# Designing a minibinder against an EVE domain-containing protein

The target is an EVE domain-containing protein, or possibly one domain of it, from an unclassified Candidatus Bathyarchaeota archaeon.

Target sequence: MIPEYECPKCGEKFTDEQYKESRFCSECGTLLRKCRPPRYWIFQFNPRKYRWFDWIKENEGKTEQWLTSQHSKEIHKGDKVVVWASGPKAGVYAIGEILTNPKRKPLNQEQKKYWNIKTDVFKFLSNKSVIVKYSKIITDNPLLKGECEQDPILSGMPVLKGIQATNIPIGKRYWDRILELLHGRVL

Starting 65-residue binder: QELLSEDDPDLEPEARELFRELKALARRGGTLAEARRVFARYHEDPLSDEAVRLMYDVAKAAAAQ

Modelled complex:
Amino acid sequence: MIPEYECPKCGEKFTDEQYKESRFCSECGTLLRKCRPPRYWIFQFNPRKYRWFDWIKENEGKTEQWLTSQHSKEIHKGDKVVVWASGPKAGVYAIGEILTNPKRKPLNQEQKKYWNIKTDVFKFLSNKSVIVKYSKIITDNPLLKGECEQDPILSGMPVLKGIQATNIPIGKRYWDRILELLHGRVL
Amino acid sequence: QELLSEDDPDLEPEARELFRELKALARRGGTLAEARRVFARYHEDPLSDEAVRLMYDVAKAAAAQ
Repeated sequence: MIPEYECPKCGEKFTDEQYKESRFCSECGTLLRKCRPPRYWIFQFNPRKYRWFDWIKENEGKTEQWLTSQHSKEIHKGDKVVVWASGPKAGVYAIGEILTNPKRKPLNQEQKKYWNIKTDVFKFLSNKSVIVKYSKIITDNPLLKGECEQDPILSGMPVLKGIQATNIPIGKRYWDRILELLHGRVL
Repeated sequence: QELLSEDDPDLEPEARELFRELKALARRGGTLAEARRVFARYHEDPLSDEAVRLMYDVAKAAAAQ
């Protein structure tokens, strides 16, 4: 049974037969919609604001909460994520998958201690967020910005233009190329 | 010491509206209980008293400008 419908609020998936019985999500009551193919996103952090490198080392195997400061209506469960660090060592440090649709919830307490900014507390408590599961972490051998700029495909990525956003849409072509390059990398 | 701006690019649209409402409430001397009722329109799960206070304090500081 392949699910053809999804809840746009919570991300639960339903078969055509389940949809015929009820056009509303059994978990939250939201009107169901047809499933769409995954989209691809860069989730960008600033290492001066968030100690992601400490978090990933100390929390190996755990999921991570990410703010959806942009595109919260377009990001959904099943989408793919590339983690990009800004700053002097800018580049790709992980890839993963989004496990939940964007929902407002407080910042995870285990993650709160890795944030260095107190004035943004409102954003962390009020923005919608998603849960990310990492499939590959390449902190020991990242795809650095300079390498991306020299790659004939990745040189077109929007993040290379210095965009100041947490959530940046990218095309499937960039995701596929990143996967190719990661396949050849030793962790 | 820095003030949150309504125009902050990392403030998603519904959070921006919440911030605007809380600033308006702060300008008219609204109570913490009134702030909690504003939050309830945006959050399915109730916020702790500490979270409500922290967020309202951010709005109060911005409203005082």

The site centres on a target helix carrying F122, K123, L125 and S126, flanked by loops bearing S69, Q70, R104, N127 and T166. The binder meets it with an acidic loop and nonpolar helical side chains. Every structure and binding outcome here is computed, with nothing measured.

## 1. D10->N/A15->K

Q: Binder D10 hydrogen-bonds to target S69, Q70, N127 and T166, while binder A15 rests on S126 and N127. True or false: D10->N/A15->K weakens predicted binding.

A: True, by a large margin, so the starting design remains the running best. The variant finds no reliable pose. Removing an acid and adding a base may both be unwelcome beside target K123.

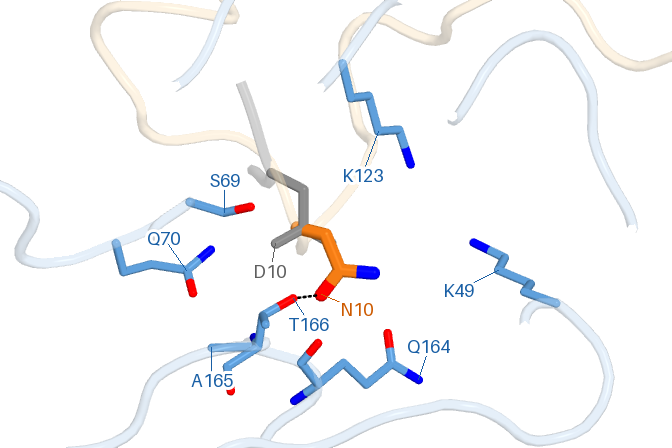
Binder D10->N near target S69, Q70, K123 and T166, with the old side chain gray, the new one orange and target residues blue. Here and below, any dashes link polar atoms that lie close in one sampled model; a bond that most other predictions lack is treated as absent in the text.

## 2. E12->R/Y42->H

Q: Binder E12 forms a salt bridge with target R104 and contacts N127 and K128; binder Y42 bonds to R104 through its backbone. With E12->R/Y42->H, is binding tightened or loosened?

A: Loosened, by the look of the prediction, and the model cannot place the binder with confidence. Arginine at 12 would face positive charges, making repulsion plausible.

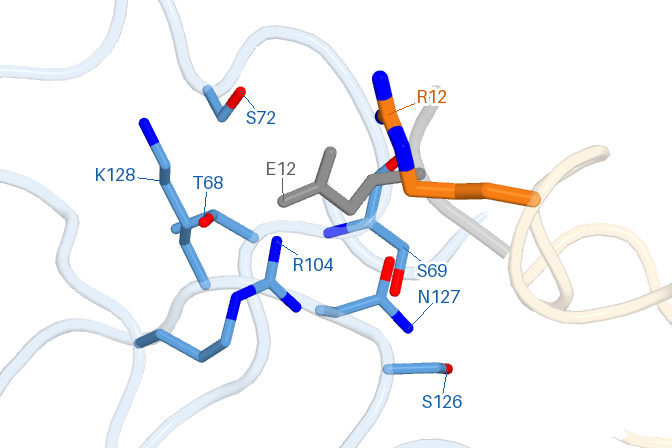
Binder E12->R beside target R104, N127 and K128.

## 3. P9->I/L47->Y

Q: The backbone of binder P9 bonds to target Q70, while binder L47 has no steady contact. Is the P9->I/L47->Y variant a stronger binder than the running best?

A: No, it is predicted to be much weaker, and its position is uncertain. Proline restricts the backbone, so losing it could loosen the acidic loop, though the tyrosine may also matter.

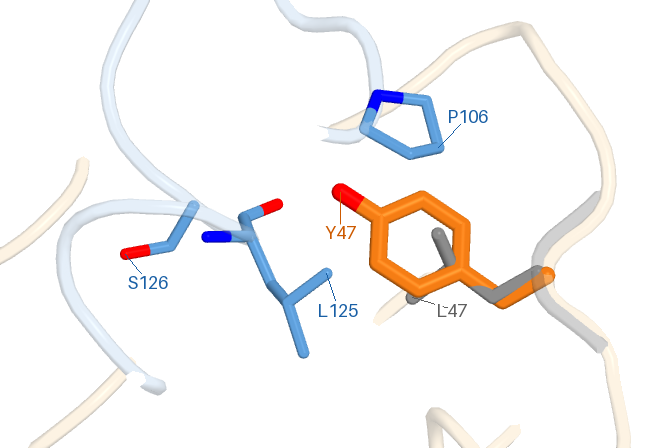
Binder L47->Y, overlaid on the earlier pose, near target P106, L125 and S126.

## 4. A15->E/A51->V

Q: Binder A15 lies against target S126 and N127, and binder A51 against L125. Does the A15->E/A51->V variant hold on more tightly?

A: Seemingly not; its modelled grip loosens sharply, with no dependable pose. Position 15 has now fared badly with either charge, hinting at limited room. Valine also suits helices less well than alanine.

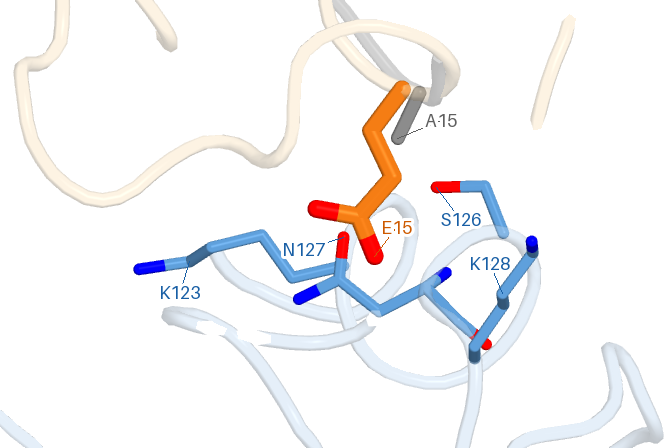
Binder A15->E, overlaid on the earlier pose, near target S126 and N127.

## 5. D10->L/V58->W

Q: Binder D10 bonds to target Q70 and T166, among others, and binder V58 touches F122. Does D10->L/V58->W leave binding unchanged?

A: No, predicted binding drops steeply, and no convincing complex emerges. Leucine's side chain cannot hydrogen-bond, and tryptophan may crowd F122.

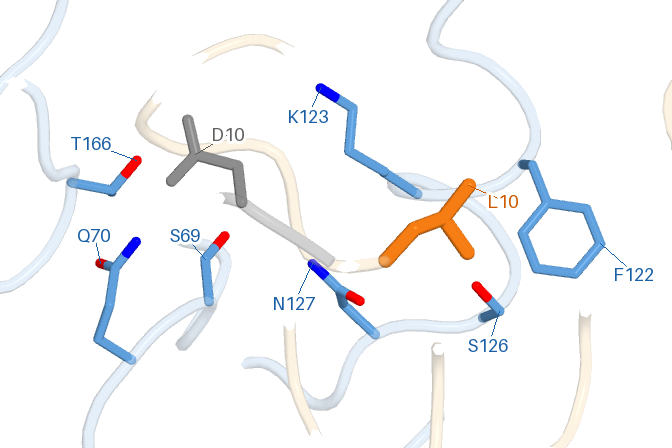
Binder D10->L, overlaid on the earlier pose, among target S69, Q70, N127 and T166.

## 6. L4->I/D45->E

Q: Binder L4 leans on target F122, while binder D45 has no consistent partner. True or false: L4->I/D45->E makes a weaker binder.

A: True, it is computed to be weaker, and its placement is unresolved. Both changes are conservative, but isoleucine branches nearer the backbone and may fit F122 less well.

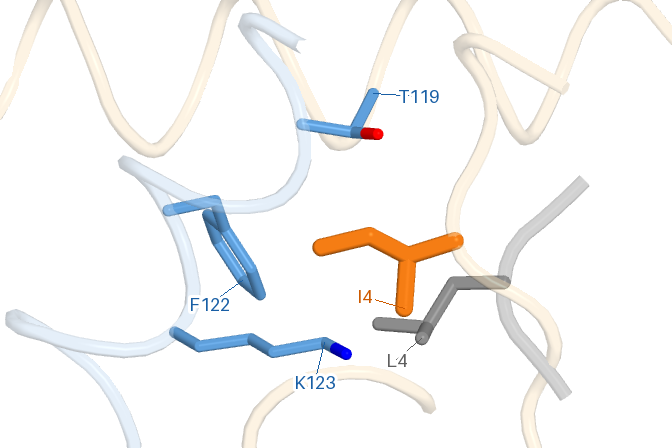
Binder L4->I near target T119, F122 and K123.

## 7. E12->R/Y42->K

Q: Binder E12 and the backbone of Y42 both engage target R104. With E12->R/Y42->K, is binding tightened or loosened?

A: Loosened, the prediction suggests, again without a trustworthy pose. Both new side chains bring positive charge toward R104. The arginine shared with variant 2 is a suspect, but both variants also lose the tyrosine.

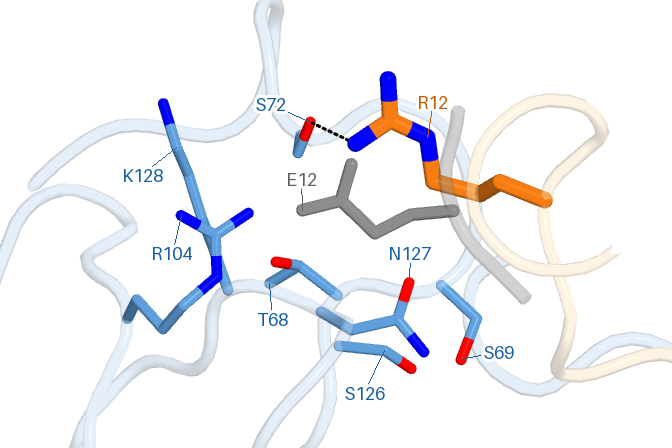
Binder E12->R near target S69, R104 and K128.

## 8. L11->A/E14->D

Q: Binder L11 touches target F122, and binder E14 pairs with R104. Is the L11->A/E14->D variant stronger than the running best?

A: No, it is expected to be weaker, and it has no well-defined pose. Both side chains shrink, perhaps uncovering F122 and drawing the acid away from R104.

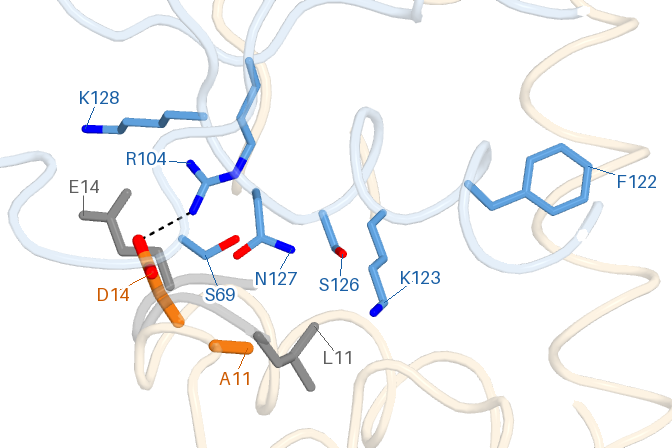
Binder L11->A/E14->D with target R104, F122 and K123.

## 9. D8->S/H43->R

Q: Binder D8 makes a salt bridge with target K123, and binder H43 sits against R104. Does the D8->S/H43->R variant hold on more tightly?

A: Seemingly not; the computed grip is far looser and the docking uncertain. Serine cannot keep the salt bridge, and the new arginine probably repels R104.

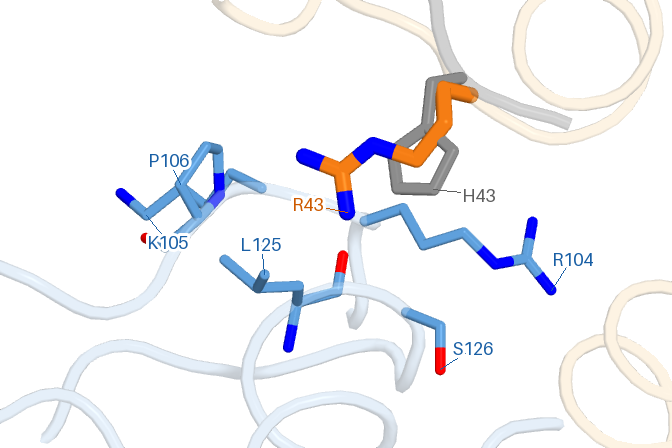
Binder H43->R, overlaid on the earlier pose, near target R104, K105 and L125.

## 10. D10->H/F19->W

Q: Binder D10 lies against target S69 and K123 amid its hydrogen bonds, while binder F19 meets F122. Does D10->H/F19->W leave binding unchanged?

A: No, modelled binding falls a long way, with no credible pose. Amide, nonpolar and aromatic replacements for D10 have all accompanied large losses. That suggests aspartate matters, although each came with a second change, here a bulkier ring beside F122.

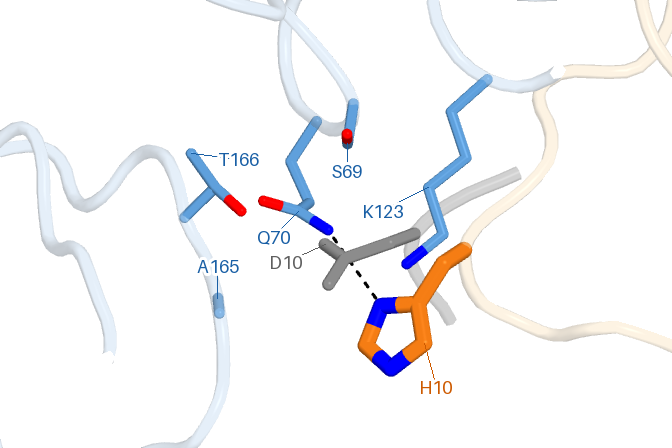
Binder D10->H among target S69, Q70, K123 and T166.

## 11. L4->V/V58->I

Q: Binder L4 and V58 both touch target F122. True or false: L4->V/V58->I weakens binding.

A: True, according to the prediction, which leaves the pose in doubt. As in variant 6, position 4 gets a side chain branched near the backbone. The fit around F122 may depend on shape as well as greasiness.

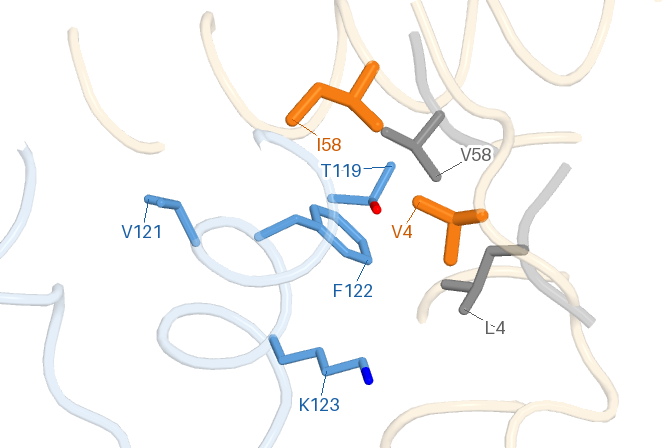
Binder L4->V/V58->I around target T119 and F122.

## 12. E12->S/A61->E

Q: Binder E12 contacts target R104, N127 and K128, while binder A61 has no lasting contact. With E12->S/A61->E, is binding tightened or loosened?

A: Tightened, by the look of the model, and this becomes the running best. S12 gives up the R104 salt bridge but bonds to N127 through both backbone and side chain. E61 forms a salt bridge with target K118. Either could explain the gain, and position 12 apparently need not be acidic.

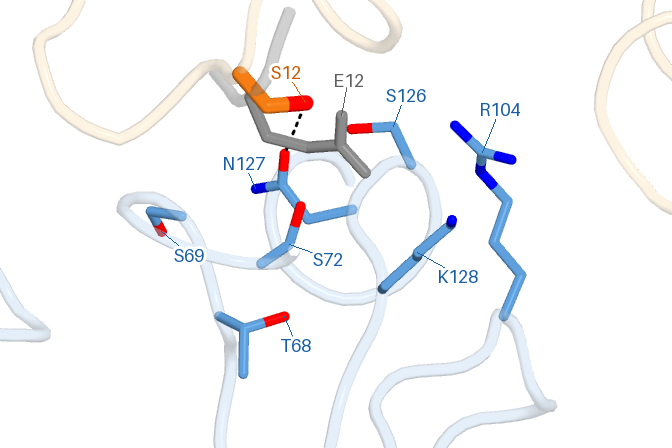
Binder E12->S near target S69, R104 and N127.

## 13. E2->F/M55->L

Q: Binder E2 only grazes target I117 and T119, while binder M55 spans F122, L125 and S126. Is the E2->F/M55->L variant stronger than the running best?

A: No, it is predicted to be far weaker, so variant 12 stays. F2 settles on I117, but L55 no longer reaches S126, and binder Y42 loses its backbone bond to R104. Flexible methionine may fill this patch better, though losing the acid at 2 could also cost.

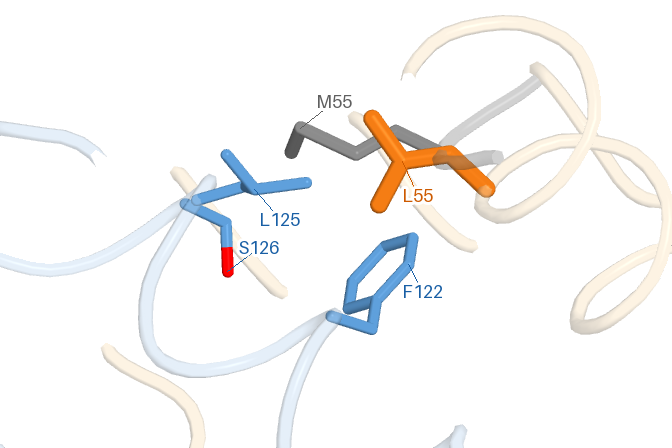
Binder M55->L against target F122, L125 and S126.

## 14. S12->D/A51->D

Q: Binder S12 bonds to target N127, and binder A51 now just brushes L125. Does the S12->D/A51->D variant hold on more tightly?

A: Seemingly yes, in the model, and it becomes the running best. D12 restores a salt bridge to R104, and D51 pairs with target K112 while resting on L125. Binder D10 loses its hold on Q70 and some contact with S69, but the new charge pairs plausibly outweigh this.

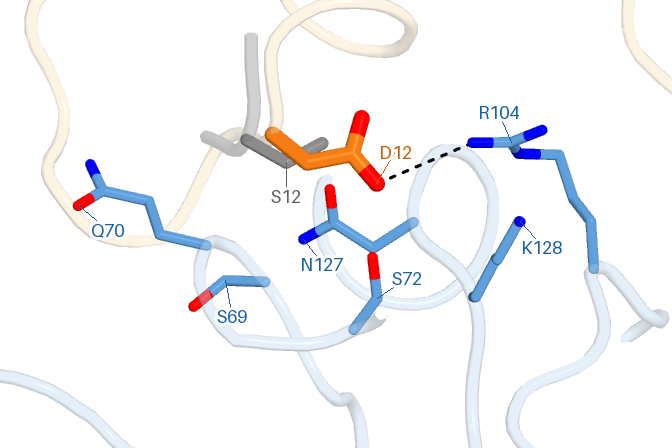
Binder S12->D near target S69, R104 and N127.

## 15. D12->S/D45->F

Q: Binder D12 contacts target S69, R104 and N127, while binder D45 hardly reaches P106. Does D12->S/D45->F leave binding unchanged?

A: No, predicted binding goes up, and both changes are kept. F45 lies across target R104, K105 and P106, and S12 regains its side-chain bond to N127. Binder Y42 bonds to R104 again, while positions 12 and 14 lose their salt bridges to it. The ring probably compensates by covering proline and the nonpolar stems of the basic side chains.

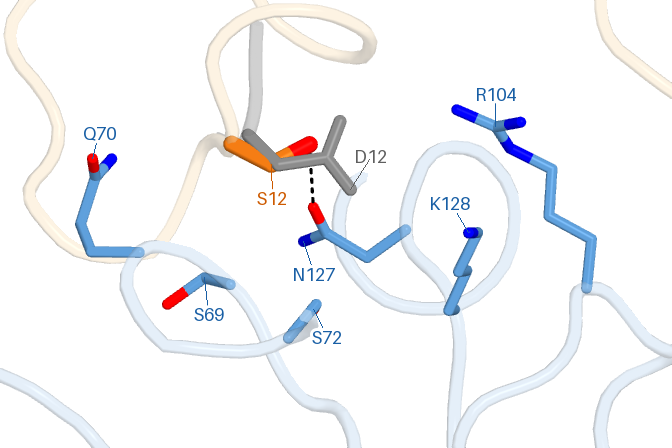
Binder D12->S near target S69, R104 and N127.

## What the target wants

Variant 15 is the overall best, carrying E12->S/D45->F/A51->D/A61->E. It is predicted to bind far more strongly than the start, with a confidently modelled interface.

Final sequence: QELLSEDDPDLSPEARELFRELKALARRGGTLAEARRVFARYHEFPLSDEDVRLMYDVAKEAAAQ

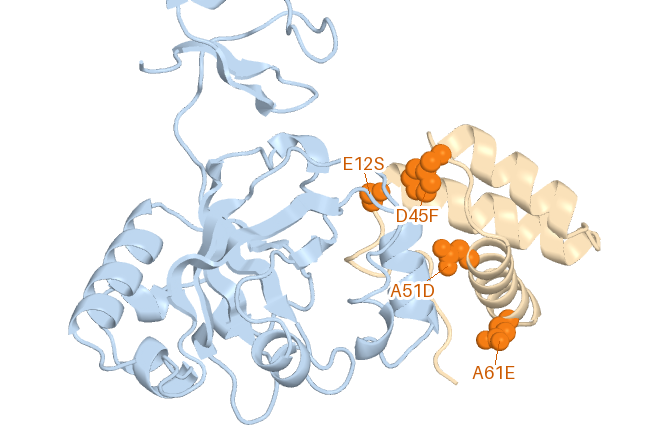
The final complex, with the target pale blue, the binder pale orange and side chains that differ from the start as orange spheres.

Because changes came in pairs, the credit given to any one position is an inference. The predictions favor a closely fitted nonpolar surface around target F122, made from binder L4, F19, L22, M55 and V58, with M55 also reaching L125 and S126. They also favor an aromatic ring at binder 45, over the target loop from R104 to P106.

Around that surface, they favor acids facing the target's lysines: binder D8 with K123, E50 and D51 with K112, and E61 with K118. In the binder's loop, they favor keeping P9 and D10, the latter bonding to target T166 and N127, and placing a short polar residue, serine or aspartate, at 12.

The predictions argue against adding positive charge near target R104, replacing binder D10, enlarging binder A15, or reshaping the side chains around target F122, even conservatively.